A binder for this site on a bacterial HK97 gp10 family phage protein has to cover greasy side chains while accommodating the charges beside them. The target's helix, strands and loops present isoleucines and phenylalanine among glutamates and arginine, and burying a charge without a partner is costly.

The target sequence is: MSDNNIINSLKRLERAGTEHSRATKKLFAAAREVAIFIENIAPIGVQLPQGYVVRKINSNIGSEKFLVRDETDYIDGIGGYLHNDFSCWIPLPTRIAVLNFANDVSAGLLNEIADFLVQRTLEDDTATATLQKQLKAVADCQK

The starting design, a three-helix minibinder of 78 residues, is: DELEEAEDELEDLLEKLYQAKDKSERRNNLIQNVKVLIALIFKMRVKGASEEEIKKVMKQARKVKKEVEEFLEEDKKQ

A model of the two together, with the target as the first chain:
């Protein structure tokens, strides 16, 4: 009688654990797909809205870009020198970090990043026009 | 399938690397190698990959897996 209750409880626990693992895997894969869009578009090393930045990791086998959140979460203790936190990064994030990312996306993170990049483009175009005027002035003086 | 199994194995190894007692530069380098492989394999699964590309990445994955397993065995002996 109590053995049957324990067996049923273990079966339920096993099913719940299996379903949770599958759901978390789907969540991480969906988050990674969204992060890849950002990684392919945003400039490397630029602070994006909500504390995101695209980092490039170089290794013996090549290099890949990763969307990460705020380097200040990483504390290594070496004279204030900061490294990326290996526990908080996509593609192997904590579940909480991925849920926070999903919430930011739901709140409009992609539009926020797009607006940010549009503003940077306008700033670049303005600065470029100024520099081109100066270069023309220099060229004219050298005649 | 083959790429998914490799990705799953690499993710398991990455978790073990984070839990390793030895926090050396060797461990950190292995972590970066594993992360780059996971990202590459995931991109190949999403976008598709040729048989040649899959063969190359699987060879890289086996090499890195062996290096990680050797490190983890040495770490267990501490």
């Amino acid at each position: 009688m109590s053995d049957n209750n324990i067996i049923n409880s273990l079966k339920r626990l096993e099913r719940a654990g299996t379903e949770h693992s599958r759901a978390t895997k789907k969540l991480f894969a969906a988050a990674r797909e969204v992060a890849i869009f950002i990684e392919n578009i945003a400039p490397i090393g630029v602070q994006l809205p909500q504390g995101y930045v695209v980092r490039k990791i170089n290794s013996n086998i090549g290099s890949e870009k990763f969307l990460v959140r705020d380097e200040t979460d990483y504390i290594d203790g070496i004279g204030g020198y900061l490294h990326n936190d290996f526990s908080c990064w996509i593609p192997l994030p904590t579940r909480i970090a991925v849920l926070n990312f999903a919430n930011d996306v739901s709140a409009g993170l992609l539009n926020e990043i797009a607006d940010f990049l549009v503003q940077r483009t306008l700033e670049d175009d303005t600065a470029t026009a100024t520099l081109q005027k100066q270069l023309k002035a220099v060229a004219d003086c050298q005649k | 399938d083959e790429l998914e199994e490799a990705e799953d194995e690499l993710e398991d190894l990455l978790e073990k690397l984070y839990q390793a007692k030895d926090k050396s530069e060797r461990r950190n380098n292995l972590i970066q190698n594993v992360k780059v492989l996971i990202a590459l394999i995931f991109k190949m699964r999403v976008k598709g990959a040729s048989e040649e590309e899959i063969k190359k990445v699987m060879k890289q994955a086996r090499k890195v897996k062996k290096e990680v397993e050797e490190f983890l065995e040495e770490d267990k002996k501490q």

All structures and binding effects here come from computation rather than experiment. Each candidate edits the incumbent, the best design so far.

## Candidate 1: Y18F and I41L

Binder Tyr18, on helix 1, lies against target Phe86 and Leu92 and hydrogen-bonds to the Phe86 backbone, while binder Ile41 has no steady target contact. With Y18F and I41L, predicted binding stays put, and so does the incumbent. Phe18 keeps only the packing against Phe86. New salt bridges from binder Glu7 and Glu11 to target Arg32 may offset the losses.

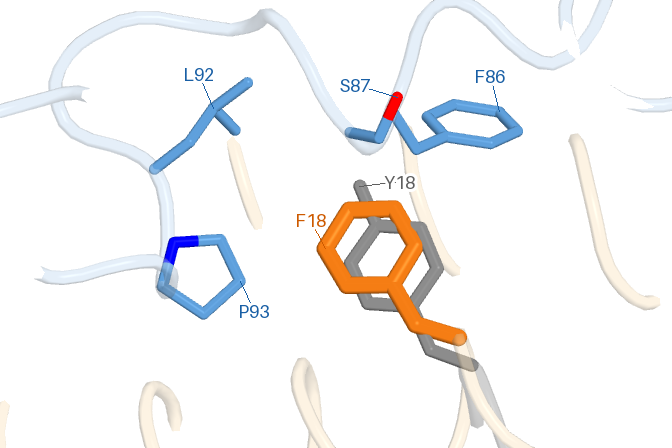
Y18F, with the old side chain gray, the new one orange, and target Phe86 and Leu92 blue. Here and below, any dashes link polar atoms that lie close in one sampled model; the discussion ignores those that don't recur across predictions.

## Candidate 2: L40I and K47Y

On binder helix 2, Leu40 grazes target Glu64 and Lys47 grazes target Asn40. Given L40I and K47Y, the binder is predicted to outperform the incumbent, and both edits carry forward. Ile40 now rests against Glu64, and Tyr47 against target Ile36. Firmer packing at either position could explain the gain.

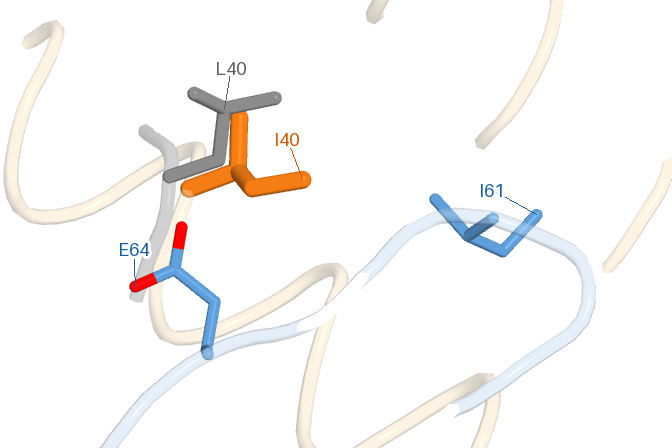
L40I beside target Ile61 and Glu64.

## Candidate 3: Y18L and N33D

In this incumbent, Tyr18 has no steady partner, while Asn33 on helix 2 touches target Ile61 and hydrogen-bonds to the target's Asn60 backbone. The Y18L, N33D variant is expected to gain affinity and becomes the incumbent. Asp33 keeps those contacts and adds a hydrogen bond to Asn60, while Leu18 brushes target Ile90. The added bond may help, though neither edit is tested alone.

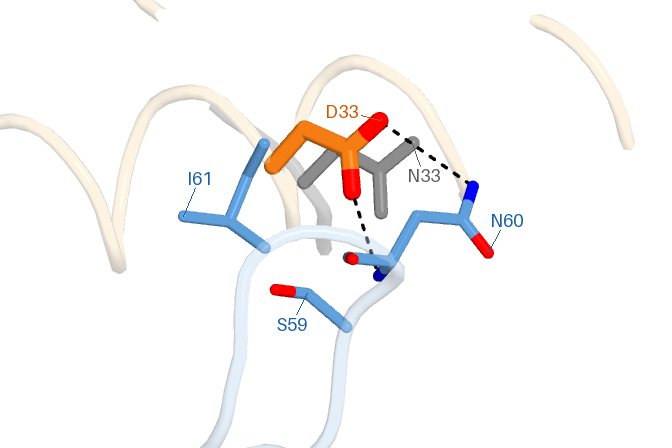
N33D with target Ser59, Asn60 and Ile61.

## Candidate 4: Q32D and V46T

Along binder helix 2, Gln32 leans on target Ile57 and Val46 on target Glu33. When it comes to Q32D and V46T, modelled binding gets better, so both are kept. The packing survives, and Asp32 hydrogen-bonds to target His83, although binder Asp33 loses its added bond. The histidine contact may help, or threonine may simply suit a charged neighbour better than valine does.

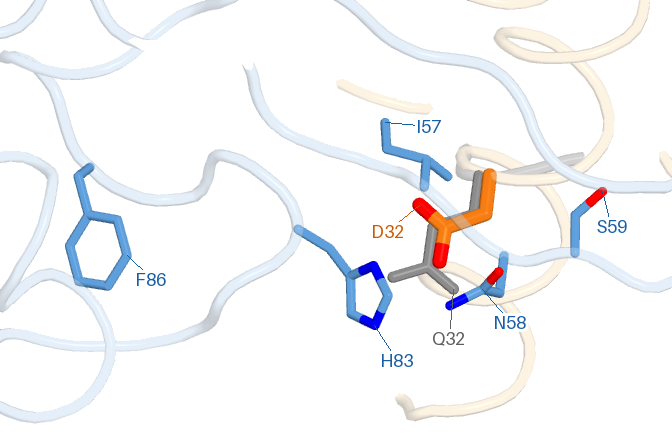
Q32D near target Ile57 and His83.

## Candidate 5: I31L and L37F

Binder Ile31 hardly reaches target His83, and binder Leu37 sits against target Ile61. What happens with I31L and L37F is that predicted binding goes down, and the incumbent stays. Leu31 has no steady contact. Phe37 still meets Ile61, but binder Asp33 and Gln60 lose it, suggesting that the larger ring pushes its neighbours off this loop.

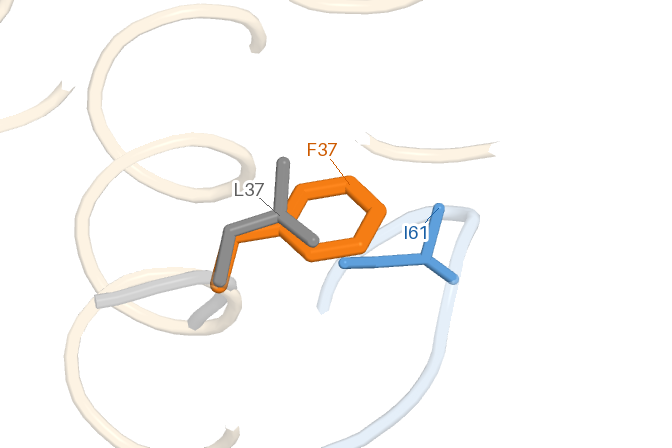
L37F next to target Ile61.

## Candidate 6: V36G and I40V

Binder Val36 nestles among target Ile57, Ser59, Ile61, Gly62 and Glu64, and binder Ile40 also touches Glu64. With V36G and I40V, the binder is predicted to underperform the incumbent by a wide margin and is dropped. It cannot be placed reliably on the target. Both edits remove packing surface and glycine tends to loosen helices, so the centre of the interface plausibly gives way.

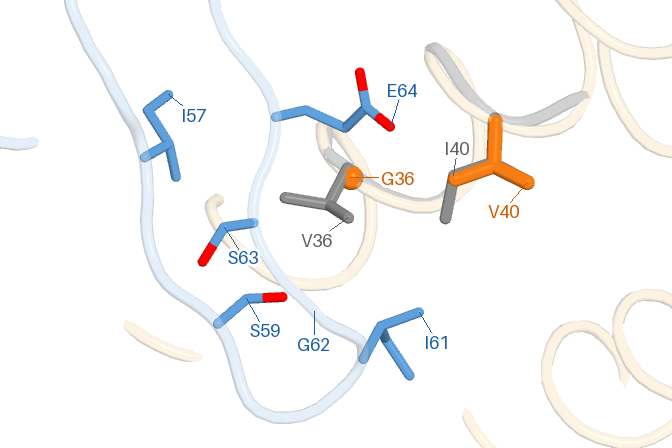
V36G and I40V overlaid on the incumbent's pose, with target Ile57, Ile61 and Glu64.

## Candidate 7: R27H, L37A and F42L

The binder's Arg27 skims target Asp85, its Leu37 meets target Ile61, and its Phe42 spans Ala29, Arg32, Glu33 and Ile36 on the target helix. The R27H, L37A, F42L variant is expected to lose a great deal of affinity and is set aside. Leu42 reaches only Arg32, Ala37 scarcely meets Ile61, and His27 has no steady partner. Thinner hydrophobic coverage is the likely cost, though the edits cannot be separated.

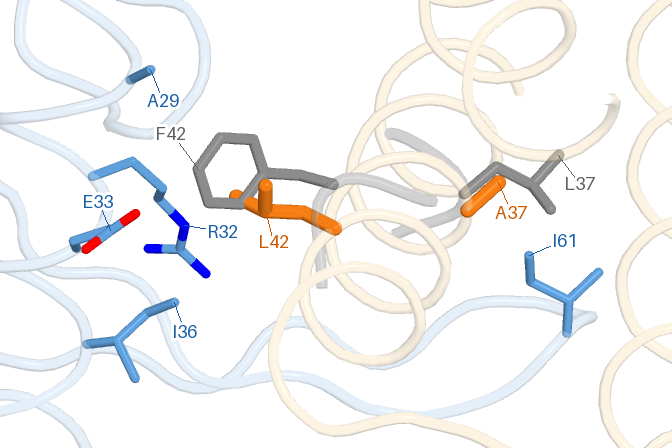
F42L and L37A with target Ala29, Arg32, Glu33, Ile36 and Ile61.

## Candidate 8: D33T and F42Y

Binder Asp33 holds the target loop at Asn60 and Ile61, while binder Phe42 covers the target helix. As for D33T and F42Y, computed binding gets much worse, and neither is kept. No dependable bound arrangement emerges, so the cause is uncertain. Tyrosine's hydroxyl may not fit where phenylalanine sits, or threonine may disrupt the hold on the loop.

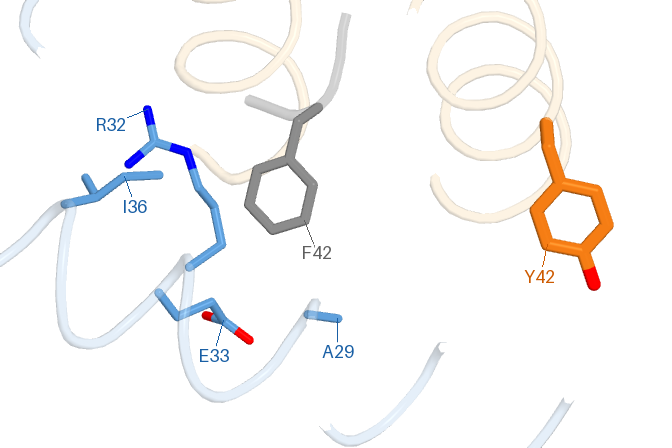
F42Y superimposed on the incumbent's pose, with target Ala29, Arg32, Glu33 and Ile36.

## Candidate 9: K35R, A39P and V64D

The binder's Lys35 touches target Ile57, its Ala39 fits against target Glu64 and Phe66, and its Val64, on helix 3, meets target Ile61. With K35R, A39P and V64D, predicted binding falls sharply, leaving the incumbent in place. The modelled complex is too uncertain to read. Proline could kink helix 2, and aspartate puts a charge into a greasy contact; either might be enough.

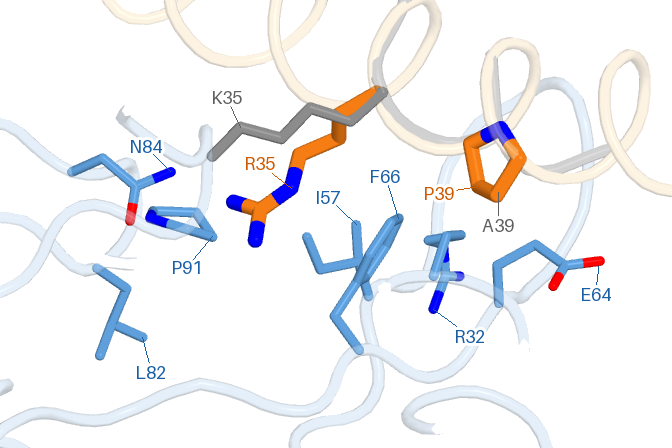
K35R and A39P overlaid on the incumbent's pose, with target Ile57, Glu64 and Phe66.

## Candidate 10: E5D, K35L and A39S

Binder Glu5 has no steady partner, binder Lys35 lies on target Ile57, and binder Ala39 on target Glu64 and Phe66. Carrying E5D, K35L and A39S, the binder is predicted to outperform the incumbent and replaces it. Leu35 settles against target Ile90, while Asp5 stays uninvolved. Ser39 retains alanine's packing and hydrogen-bonds to target Arg32 and Glu64. A small hydroxyl serving those charges and a leucine matched to isoleucine are both plausible contributors.

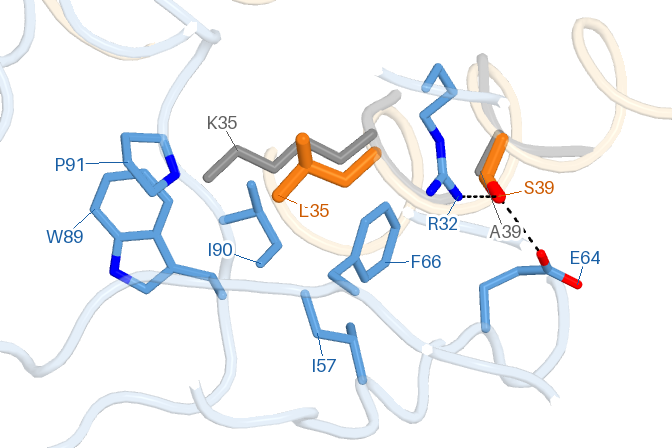
K35L and A39S among target Arg32, Glu64, Phe66 and Ile90.

## Candidate 11: D22N, V68T and K76A

Binder Asp22, in a loop, and Val68 and Lys76, on helix 3, make no lasting target contact. The D22N, V68T, K76A variant is expected to roughly keep the incumbent's affinity and is not adopted. The replacements are equally uninvolved, and binder Tyr47 slips off target Ile36 at no evident cost.

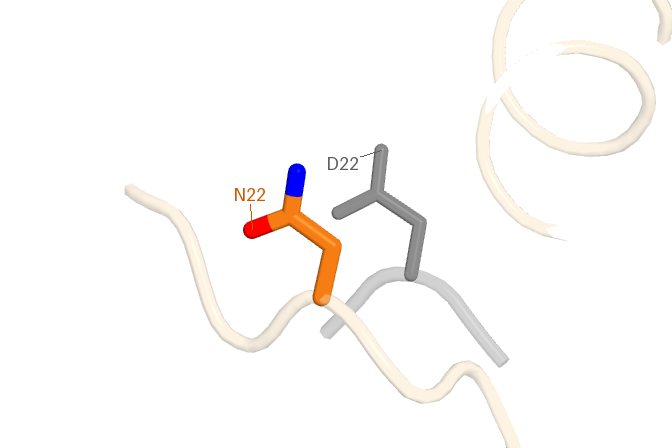
D22N, with no target residue close enough to draw.

## Candidate 12: E52K and E69K

Neither Glu52 nor Glu69 on binder helix 3 engages the target. With E52K and E69K, modelled binding stays about where it was, and the incumbent stands. The lysines find no partners either, which probably explains why reversing these charges matters so little.

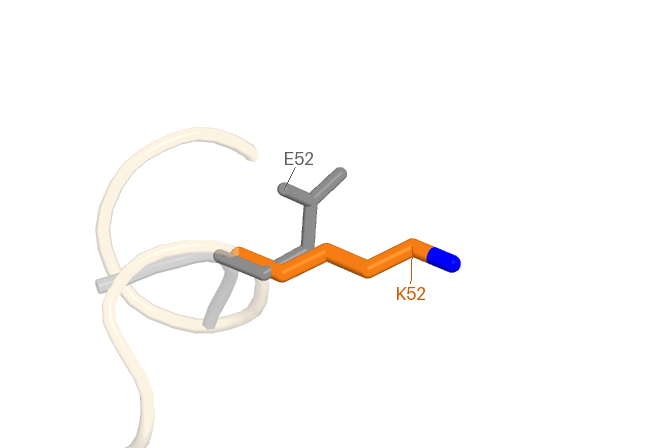
E52K, with no target residue nearby.

## Candidate 13: L35K and K43W

Binder Leu35 rests on target Ile90. Binder Lys43 touches target Ile36 and forms a salt bridge with target Glu64, close to the like charge of target Arg32. Under L35K and K43W, predicted binding drops steeply, and both are discarded.

Lys35 contacts target Phe66 and Ile90. Trp43 meets target Ile36 and Asn40 but cannot form the salt bridge, and binder Tyr47 loses its hold on target Glu33 and Ile36. Earlier incumbents tolerate Lys35, which casts suspicion on the bulky tryptophan without isolating it.

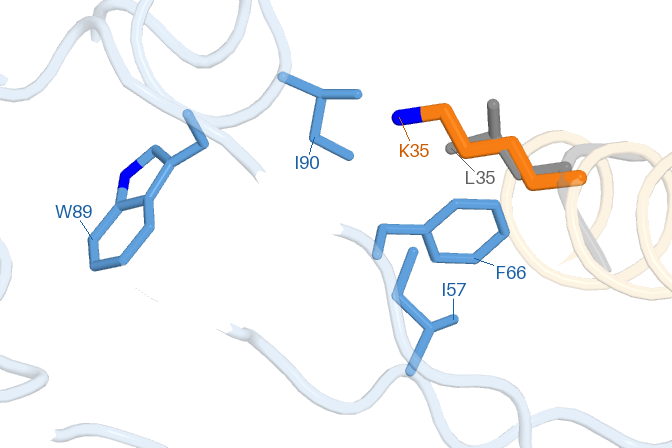
L35K near target Ile57, Phe66 and Ile90.

## Candidate 14: E7L and N28Q

Binder Glu7 on helix 1 and Asn28 on helix 2 lack steady target contacts. With E7L and N28Q, the binder is predicted to perform like the incumbent, which stays. Leu7 finds no partner, and Gln28 only brushes target Phe86, Ser87 and Trp89, apparently too lightly to matter.

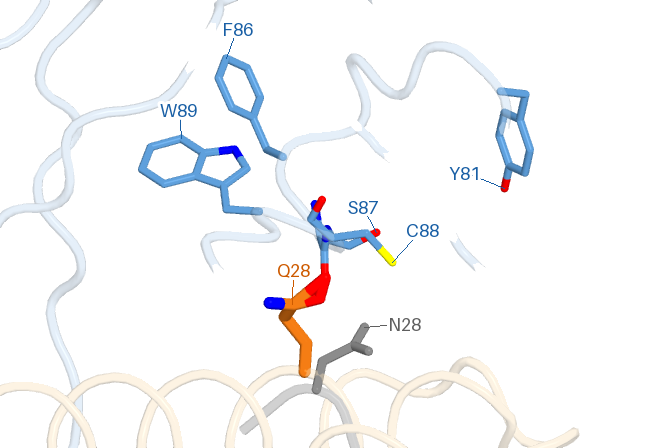
N28Q beside target Phe86, Ser87 and Trp89.

## Candidate 15: K16Q and E52K

Binder Lys16, on helix 1, and Glu52 both lie outside the interface. The K16Q, E52K variant is expected to have about the incumbent's affinity and is not carried forward. Neither new side chain reaches the target, consistent with that result.

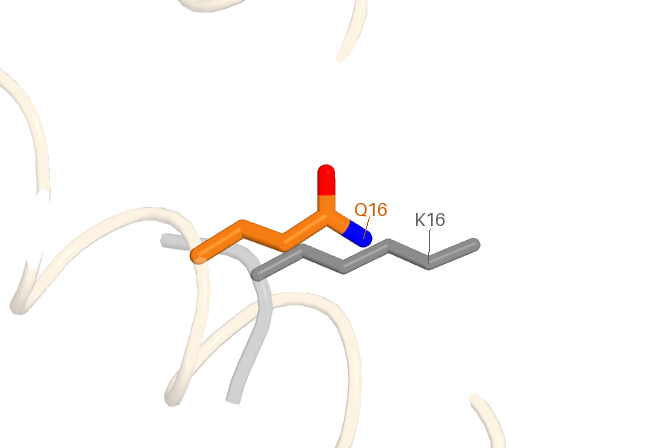
K16Q, with no target residue within drawing range.

## Candidate 16: K23D and K76A

The binder's loop residue Lys23 and helix 3 residue Lys76 have no regular target partners. When it comes to K23D and K76A, computed binding holds level, and the incumbent remains. Neither replacement gains a contact, so these positive charges appear dispensable.

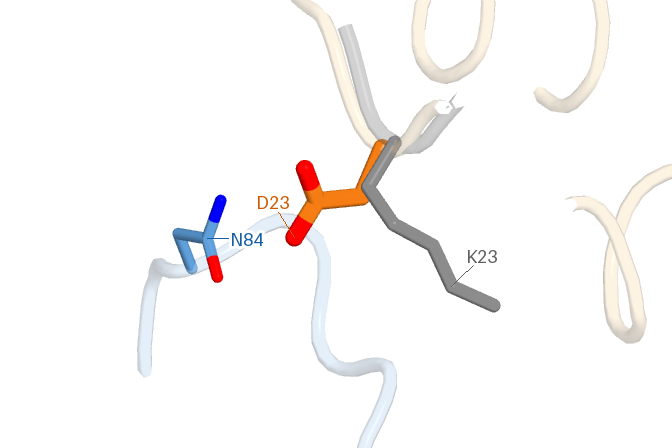
K23D with target Asn84.

## Candidate 17: R27G and E52K

Binder Arg27, early in helix 2, now grazes target Tyr81, while binder Glu52 is clear of the target. What happens with R27G and E52K is that predicted binding stays put, so neither is kept. Gly27 and Lys52 make no steady contact, suggesting that the arginine's light touch adds little.

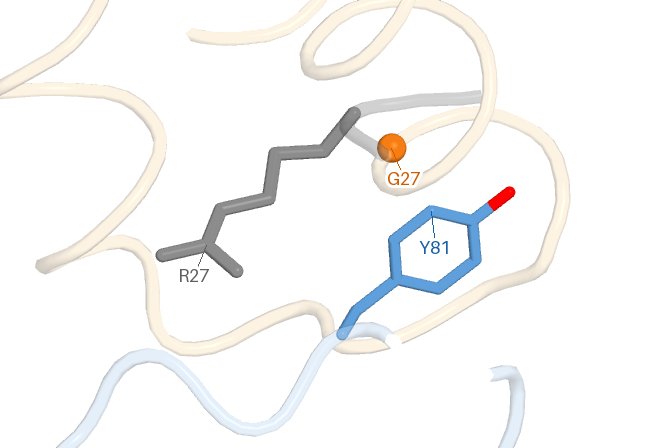
R27G near target Tyr81.

## Candidate 18: D1S and E52K

Asp1, at the binder's tip, is off the interface, as is Glu52. Given D1S and E52K, the binder is predicted to roughly match the incumbent and does not displace it. Both new residues remain without target partners, the likely reason that little changes.

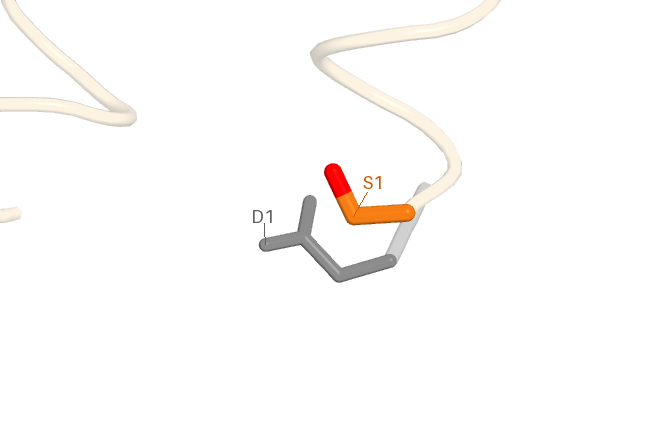
D1S, with no target residue close enough to show.

## What the predictions favor

Candidate 10 is the best design overall, with far better predicted binding than the start. It carries E5D, Y18L, Q32D, N33D, K35L, A39S, L40I, V46T and K47Y.

Its sequence is: DELEDAEDELEDLLEKLLQAKDKSERRNNLIDDVLVLISIIFKMRTYGASEEEIKKVMKQARKVKKEVEEFLEEDKKQ

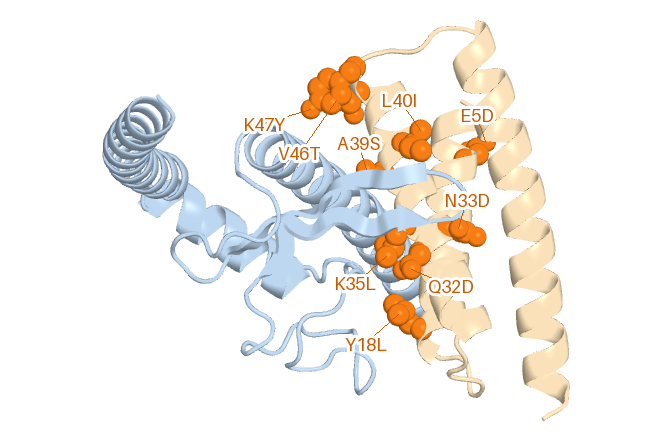
The final complex, with the target pale blue, the binder pale orange and side chains that differ from the start as orange spheres.

The predictions favor an interface carried by binder helix 2, with closely fitted hydrophobic side chains: Val36 and Ile40 on the target's strands, Leu37 on target Ile61, Leu35 on target Ile90, and Phe42 across the target helix. From the flanking helices, binder Leu14 and Leu18 cover target Leu92, and binder Val64 adds to the packing around Ile61.

Polar groups are favored where they have partners. On the binder, that means Asp33 at the target's Asn60 backbone, a small Ser39 between target Arg32 and Glu64, Lys43 paired with that same glutamate, and Thr46 and Tyr47 beside target Glu33.

Because the edits come in groups, the cautions are inferences. The predictions argue against shrinking binder positions 36, 37, 40 and 42, adding bulk at 37 or 43, adding a hydroxyl at 42, charging position 64, or putting glycine or proline in the middle of helix 2. Changing charges away from the interface does little for predicted binding.